Client: Which surface of the target, a thioesterase superfamily protein from Archaeoglobales, does this nanobody cover?

Target sequence: MFHDLFGIEVLEVKDGFARVKAKVKKEFLNIHGTAHGGFIFTLADTAFGLAVNYDSPRMAINVNINFIKPAFEGDELVAEARVEGGGKRVKFCLLRVYRGDDLIAEGTAIAYGIKKV

Starting binder: ELQLVESGGGLVQAGGSLTVSCAASGFPSRIIAMGWSRQAPGKERELVAMIIDFGLTIYADTVEGRFTISRDNAKNTLYLQMNSLKPEDTAMYYCVAFVTKYPGRPLILREYWGQGTQVTVSG

Computed backbone of the complex, before any changes:
């Protein structure tokens, strides 16, 4: 699985909510020596997928991320996704990534239900 | 606070066309999506059409090819053009908006609904 490449651990999953964590490894750094935006995005997206696929399959149709503060090698990041609106077929999520109490990134995401084959 | 007011509903014969409108006022800093949801008597609400970030559109399978969602940013008005109407399209049509805005941080997501406009297709 794509997220397994990053050592992402699931802390909590329930209907409309997920929390995951990962450590910033040396391999996850950008050319400036801070955590790559792609790693931070992947962590948030993993929480998002768990939160919106709890009861039925959904695909991401939009994800927006704001990078608030840099993260560094050795930091433990926690990402949360929480459904805040929508209906049965469409879900709107709020995304947050923390280092301790510091907000590293935040954003919004939209998932849309797919038909069972 | 964001207010949504629908208009343009009414009675139409099967095969006919109708446009419903949603006037938005009291804008927050960002609407991430707007759309139309409908509810027929005794049925659950169903997403009909949605515009994401002023461009990307999504339609329910039951209306794709017949309905067109659009937005006039200058008038802050959302439209649903409904063609080839069928009796099963009969429902209360609600405007819905999904927004991120609050003074300060962090981001908060809110969902706003209008009061609805009735569309009745006879035929």
């Amino acid at each position: 699985m794509f997220h397994d490449l990053f050592g992402i651990e699931v802390l909590e999953v329930k209907d409309g909510f997920a929390r995951v964590k990962a450590k910033v490894k040396k391999e996850f750094l950008n050319i400036h020596g801070t955590a790559h935006g792609g790693f931070i995005f992947t962590l948030a997206d993993t929480a998002f997928g768990l939160a919106v696929n709890y009861d039925s399959p959904r695909m991401a149709i939009n994800v927006n991320i704001n990078f608030i503060k840099p993260a560094f090698e050795g930091d433990e990041l926690v990402a949360e996704a929480r459904v805040e609106g929508g209906g049965k077929r469409v879900k709107f999520c709020l995304l947050r990534v923390y280092r301790g109490d510091d907000l590293i990134a935040e954003g919004t995401a939209i998932a849309y239900g797919i038909k069972k084959v | 606070e964001l207010q949504l007011v629908e208009s343009g509903g009414g009675l139409v014969q099967a095969g006919g066309s109708l446009t419903v409108s949603c006037a938005a006022s009291g804008f927050p800093s960002r609407i991430i999506a707007m759309g139309w949801s409908r509810q027929a008597p005794g049925k659950e609400r169903e997403l009909v059409a949605m515009i994401i970030d002023f461009g990307l559109t999504i339609y329910a399978d039951t209306v794709e090819g017949r309905f067109t969602i659009s937005r006039d940013n200058a008038k802050n008005t959302l439209y649903l053009q409904m063609n080839s109407l069928k009796p099963e399209d009969t429902a209360m049509y609600y405007c819905v908006a999904f927004v991120t805005k609050y003074p300060g941080r962090p981001l908060i997501l809110r969902e706003y609904w209008g009061q609805g406009t009735q569309v009745t297709v006879s035929g």

Consultant: It lies across several strands and their neighbouring loops. Numbering each chain sequentially, with no antibody scheme, the target offers hydrophobic Ile61, Val90, Phe92, Ile110 and Tyr112, along with charged residues such as Arg96 and Glu106. The structures, and every verdict on whether a change helps, hurts or makes no difference, are computed rather than measured.

Client: What does R30Q do in the binder's CDR1?

Consultant: Arg30 has no lasting contact with the target, and predicted binding is about the same after the substitution. Glutamine finds no steady partner either, which probably explains it. The starting design stays.

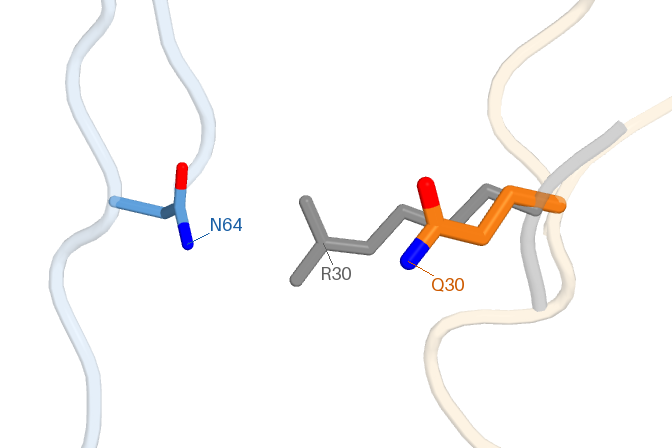
R30Q beside target Asn64, with the old side chain gray, the new one orange and target residues blue. In every panel, a dashed line is a polar contact in that particular model; only those that persist from model to model count as bonds in the text.

Client: And F54T, in CDR2?

Consultant: Phe54 has no steady target contact. The variant is predicted to bind more tightly and becomes the best design so far. Thr54 only grazes target Asn62, and binder Ile52 loses its contact with target Ile61, so the contacts don't explain the gain. Shedding a large, unused ring may suit the loop.

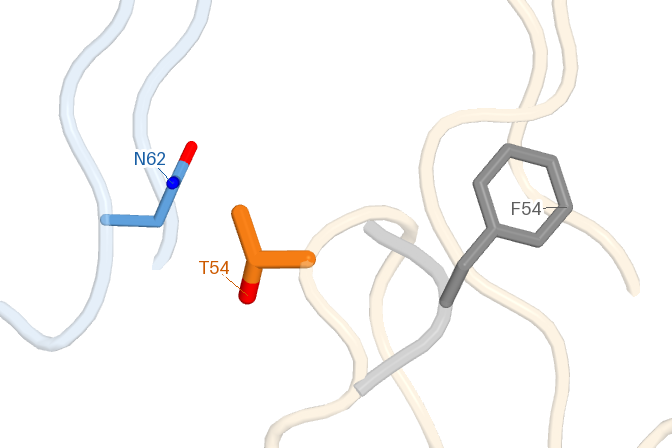
F54T near target Asn62, with the old binder laid onto the new pose.

Client: Ile32 in CDR1 rests against target Phe92 and Thr108. What about I32W?

Consultant: It is predicted to weaken binding, so isoleucine stays. Tryptophan keeps both partners and also reaches target Ala109 and Ile110. Touching more need not mean fitting better, and its bulk may disturb the seating of the loop.

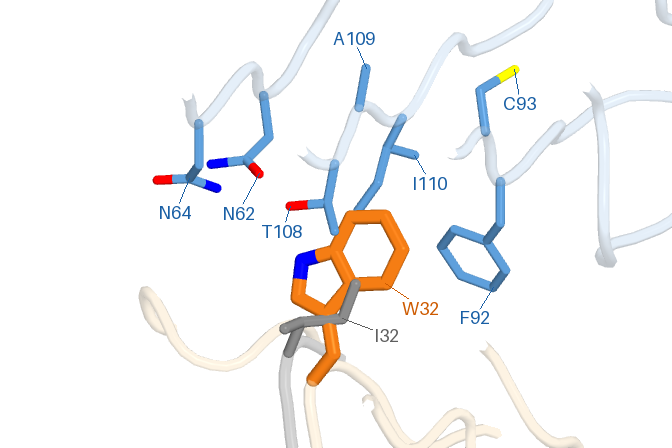
I32W with target Phe92, Thr108, Ala109 and Ile110.

Client: How does Y59R fare in CDR2?

Consultant: Tyr59 makes a backbone hydrogen bond to target Tyr112. Predicted binding hardly moves, and tyrosine is retained. Arg59 merely brushes that target residue, suggesting that the bond is not decisive.

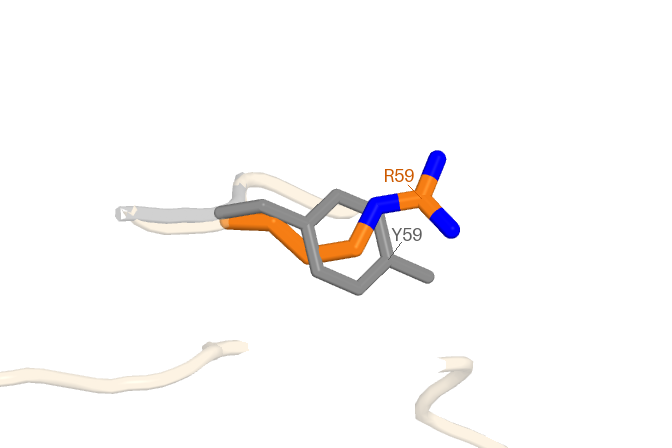
Y59R, with no target residue close enough to draw.

Client: In CDR3, Arg105 lies against target Leu103. What happens with R105T?

Consultant: The variant is about as likely to bind, by the model, and isn't carried forward. Threonine has just a glancing contact with target Glu106, so the long side chain's packing seems dispensable.

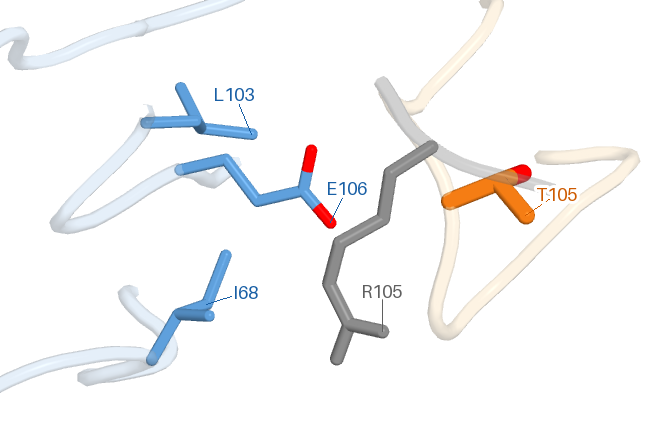
R105T with target Ile68, Leu103 and Glu106.

Client: And L107R, in the same loop?

Consultant: Leu107 nestles against target Leu94, Glu106 and Gly107, with backbone hydrogen bonds to Arg96 and Glu106. With arginine, predicted binding is weaker, so leucine stays. Arg107 keeps those bonds and adds a salt bridge to target Glu106, but loses the Leu94 and Gly107 contacts. The charge pair apparently cannot repay the lost nonpolar packing.

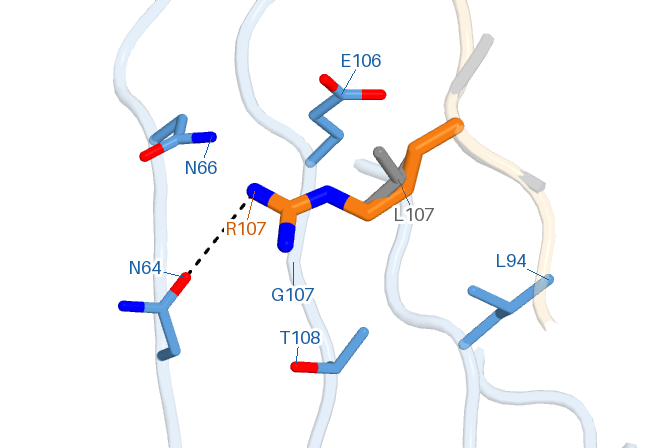
L107R with target Leu94, Glu106 and Gly107.

Client: What if R105H replaces the binder arginine that touches target Leu103?

Consultant: Predicted binding is essentially unchanged, and arginine remains. Histidine meets target Ile68, Leu103 and Glu106 and hydrogen-bonds to that glutamate. Such a bond may gain little if it simply replaces bonds to water.

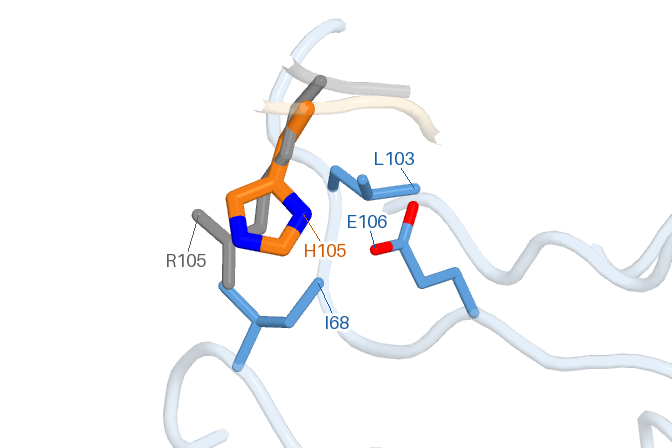
R105H with target Ile68, Leu103 and Glu106.

Client: Phe98 in CDR3 covers target Gly85, Gly86 and Phe92. What does F98Y do?

Consultant: It is predicted to strengthen binding, and joins F54T in the best design so far. Tyrosine still covers target Gly86 and Phe92, though not Gly85, while binder Arg105 gains contact with target Glu106. A flat ring can lie close to glycine, which has no side chain in the way. The hydroxyl may suit a partly exposed spot, but no new hydrogen bond accounts for the gain.

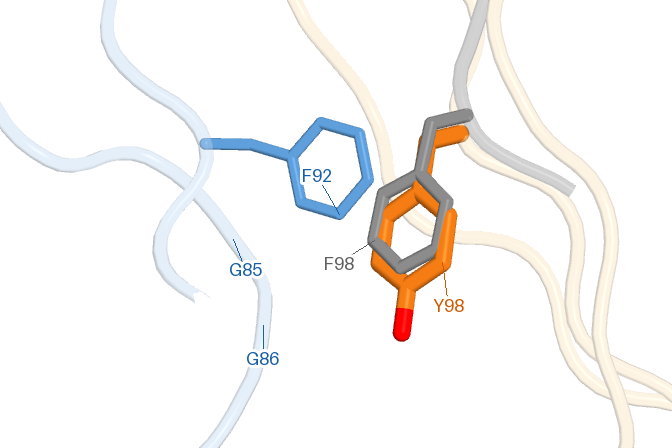
F98Y with target Gly85, Gly86 and Phe92.

Client: And Y59F, where the binder's backbone bonds to target Tyr112?

Consultant: By the model, binding is no more or less likely, so Tyr59 stays. Phenylalanine preserves the backbone bond, and the hydroxyl appears unnecessary.

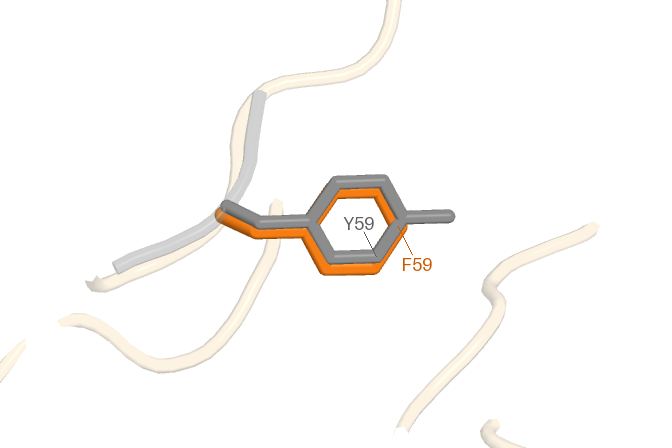
Y59F, with no target residue near enough to show.

Client: Ile58 in CDR2 touches target Ile61 and Tyr112. How about I58F?

Consultant: Predicted binding holds level, and isoleucine is kept. The ring meets the same two residues, suggesting that there is room for extra bulk but no reward for it.

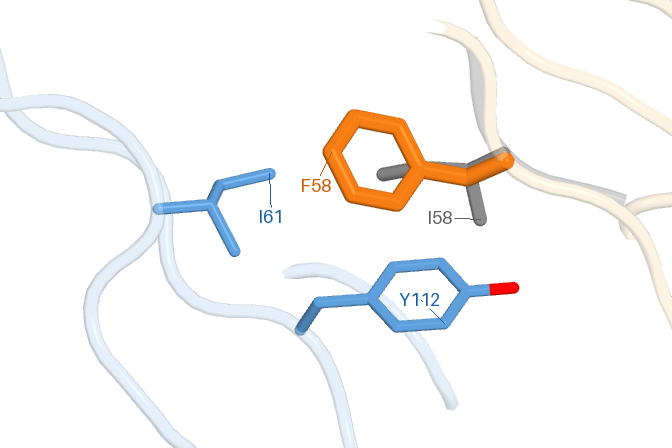
I58F with target Ile61 and Tyr112.

Client: How does R105H fare with F98Y in place?

Consultant: Here binder Arg105 contacts target Ile68, Leu103 and Glu106, forming a salt bridge with the glutamate. The substitution again leaves predicted binding much as it is, and isn't adopted. Histidine retains the Leu103 and Glu106 contacts and trades the salt bridge for a hydrogen bond, so a full positive charge seems optional.

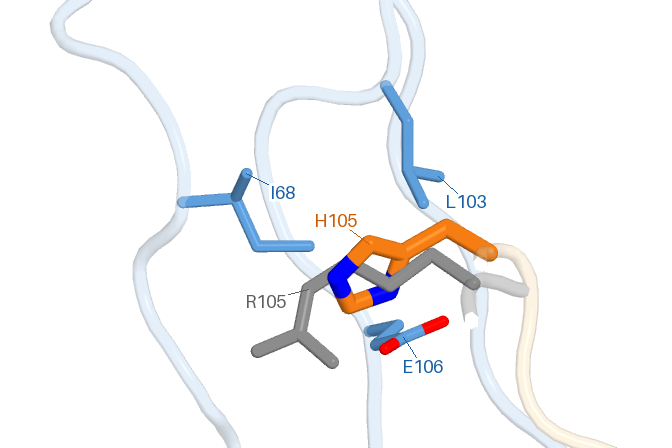
R105H in the F98Y background, with target Ile68, Leu103 and Glu106.

Client: What about L107Y? That binder leucine still sits against target Leu94, Glu106 and Gly107.

Consultant: The variant is predicted to bind far more weakly and is set aside. Tyrosine touches target Glu106, Gly107 and Thr108 but loses Leu94 and the backbone bond to Glu106. Binder Arg105 also loses its packing. Both replacements for Leu107 give up target Leu94, which suggests a site shaped for a compact, branched side chain.

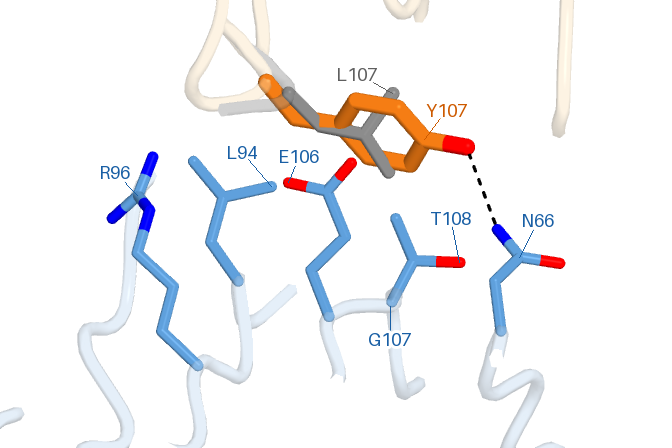
L107Y with target Leu94, Arg96, Glu106, Gly107 and Thr108.

Client: Met50 in CDR2 contacts target Val90 and Phe92. What does M50W give?

Consultant: A design less likely to bind, by the model, so methionine stays. Tryptophan keeps only Phe92, while binder Ile32 loses target Phe92 and binder Leu109 loses target Leu94. Binder Tyr98 shifts its packing from target Gly86 to Gly85 and hydrogen-bonds to the Gly86 backbone, and binder Asp61 gains a salt bridge to target Arg89. The rigid ring probably unsettles a hydrophobic cluster that flexible methionine fits.

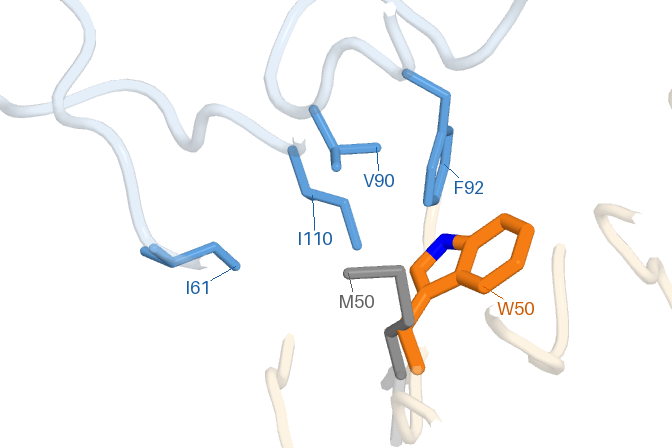
M50W with target Ile61, Val90, Phe92 and Ile110.

Client: And L109A, in CDR3?

Consultant: Leu109 presses against target Glu84, Phe92 and Leu94. Predicted binding is much weaker with alanine, so leucine is kept. Alanine has the same neighbours but presumably fills the space poorly. Elsewhere, binder Ile32 loses target Thr108, binder Met50 loses target Phe92, and binder Asp61 loses its salt bridge to target Lys115.

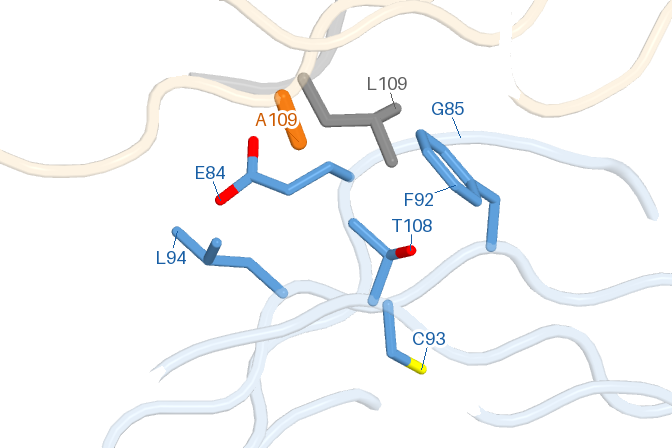
L109A with target Glu84, Phe92 and Leu94.

Client: Glu111 in CDR3 hydrogen-bonds to the backbone of target Gly86. What follows from E111Y?

Consultant: It is predicted to weaken binding greatly, and glutamate stays. Tyrosine makes no stable target contact, although binder Asp61 gains a salt bridge to target Arg89 and binder Tyr98 reaches target Gly85. Carboxylates are good acceptors for backbone amides, and this one likely anchors CDR3 to the target's loop.

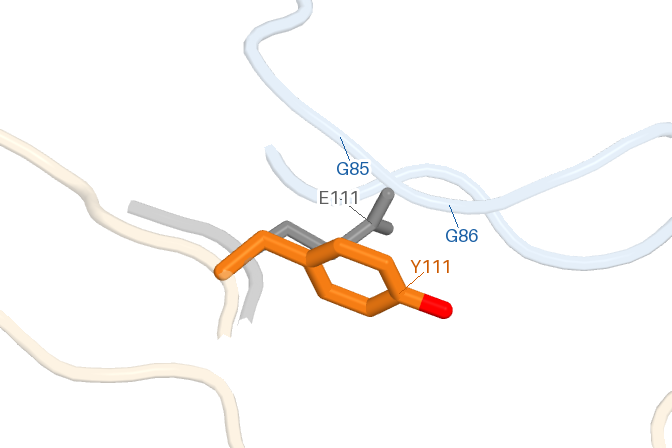
E111Y with target Gly85 and Gly86.

Client: Pro106 in CDR3 leans on target Arg96. What about P106R?

Consultant: This variant is more likely to bind, by the model, and becomes the best design so far. The contacts don't explain why: Arg106 puts a positive charge near the positive target Arg96, and binder Arg105 loses its packing against target Ile68, Leu103 and Glu106. Possibly removing proline's constraint lets the backbone settle better.

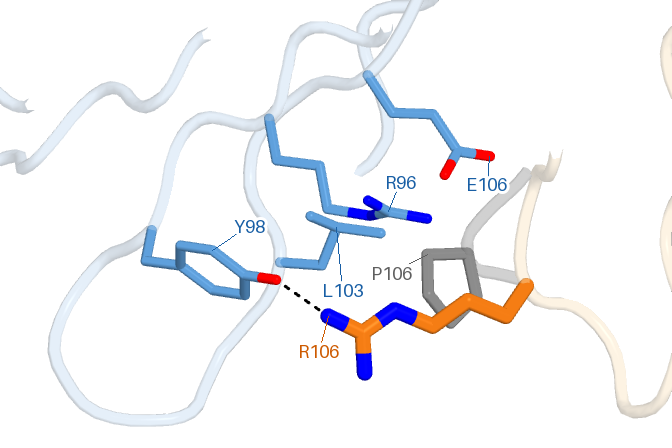
P106R with target Arg96, Tyr98, Leu103 and Glu106.

Client: And R106Q, replacing that binder arginine near target Arg96?

Consultant: Predicted binding is comparable, so arginine remains. Glutamine skims target Arg96, and binder framework residue Leu47 gains contact with target Tyr112. This fits the idea that losing proline matters more than gaining a charge.

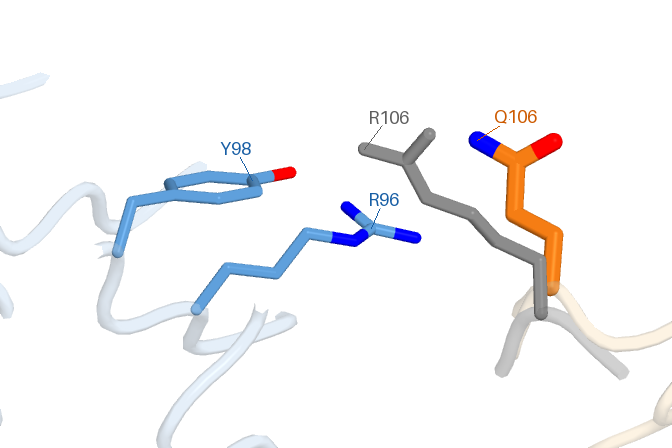
R106Q with target Arg96 and Tyr98.

Client: Binder Tyr98 lies over target Gly86 and Phe92. What does Y98D do?

Consultant: It makes the design far less likely to bind, by the model, so tyrosine stays. The variant can't be placed reliably on the target, leaving no contacts to interpret. A small, charged side chain presumably cannot replace a ring against this surface.

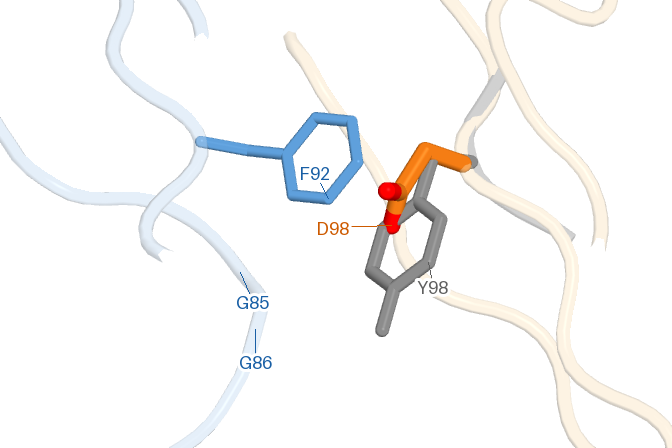
Y98D laid onto the earlier design's pose, with target Gly85, Gly86 and Phe92.

Client: How about I58Y, at the binder isoleucine touching target Ile61 and Tyr112?

Consultant: It is predicted to bind about as tightly, and isoleucine stays. Tyrosine keeps both partners, while binder Leu56 loses target Ile61. As with phenylalanine, a ring seems tolerated without adding anything.

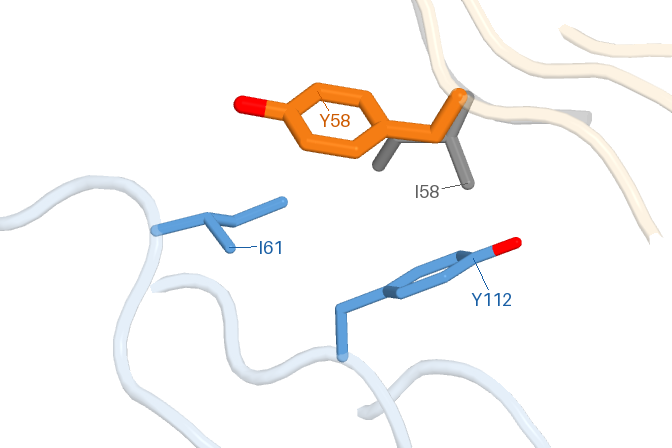
I58Y with target Ile61 and Tyr112.

Client: Which design comes out best overall?

Consultant: The one carrying F54T+F98Y+P106R. Its predicted binding is far stronger than that of the starting design, with moderate confidence in the modelled interface.

Its sequence: ELQLVESGGGLVQAGGSLTVSCAASGFPSRIIAMGWSRQAPGKERELVAMIIDTGLTIYADTVEGRFTISRDNAKNTLYLQMNSLKPEDTAMYYCVAYVTKYPGRRLILREYWGQGTQVTVSG

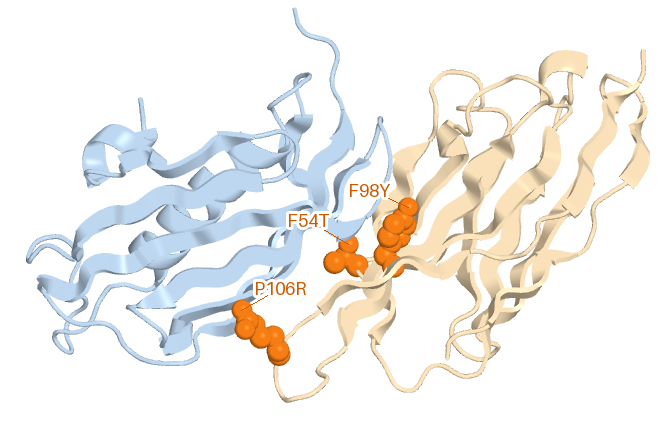
The final complex, with the target pale blue, the binder pale orange and side chains that differ from the start as orange spheres.

Client: So what does this target want from a binder?

Consultant: The predictions favor well-fitted hydrophobic packing around target Phe92 and Leu94. On the binder, that means leucines at 107 and 109, an aromatic ring at 98, preferably tyrosine, and medium-sized side chains such as Ile32 and Met50. They also favor Glu111 for its hydrogen bond to the target's Gly86 backbone.

For less clear reasons, they prefer threonine to phenylalanine at binder position 54, and arginine or glutamine to proline at 106. Positions 30, 58, 59 and 105 tolerate the substitutions tried. The predictions argue against tryptophan at 32 or 50, aspartate at 98, arginine or tyrosine at 107, alanine at 109 and tyrosine at 111, even where the substitution brings a new contact or salt bridge.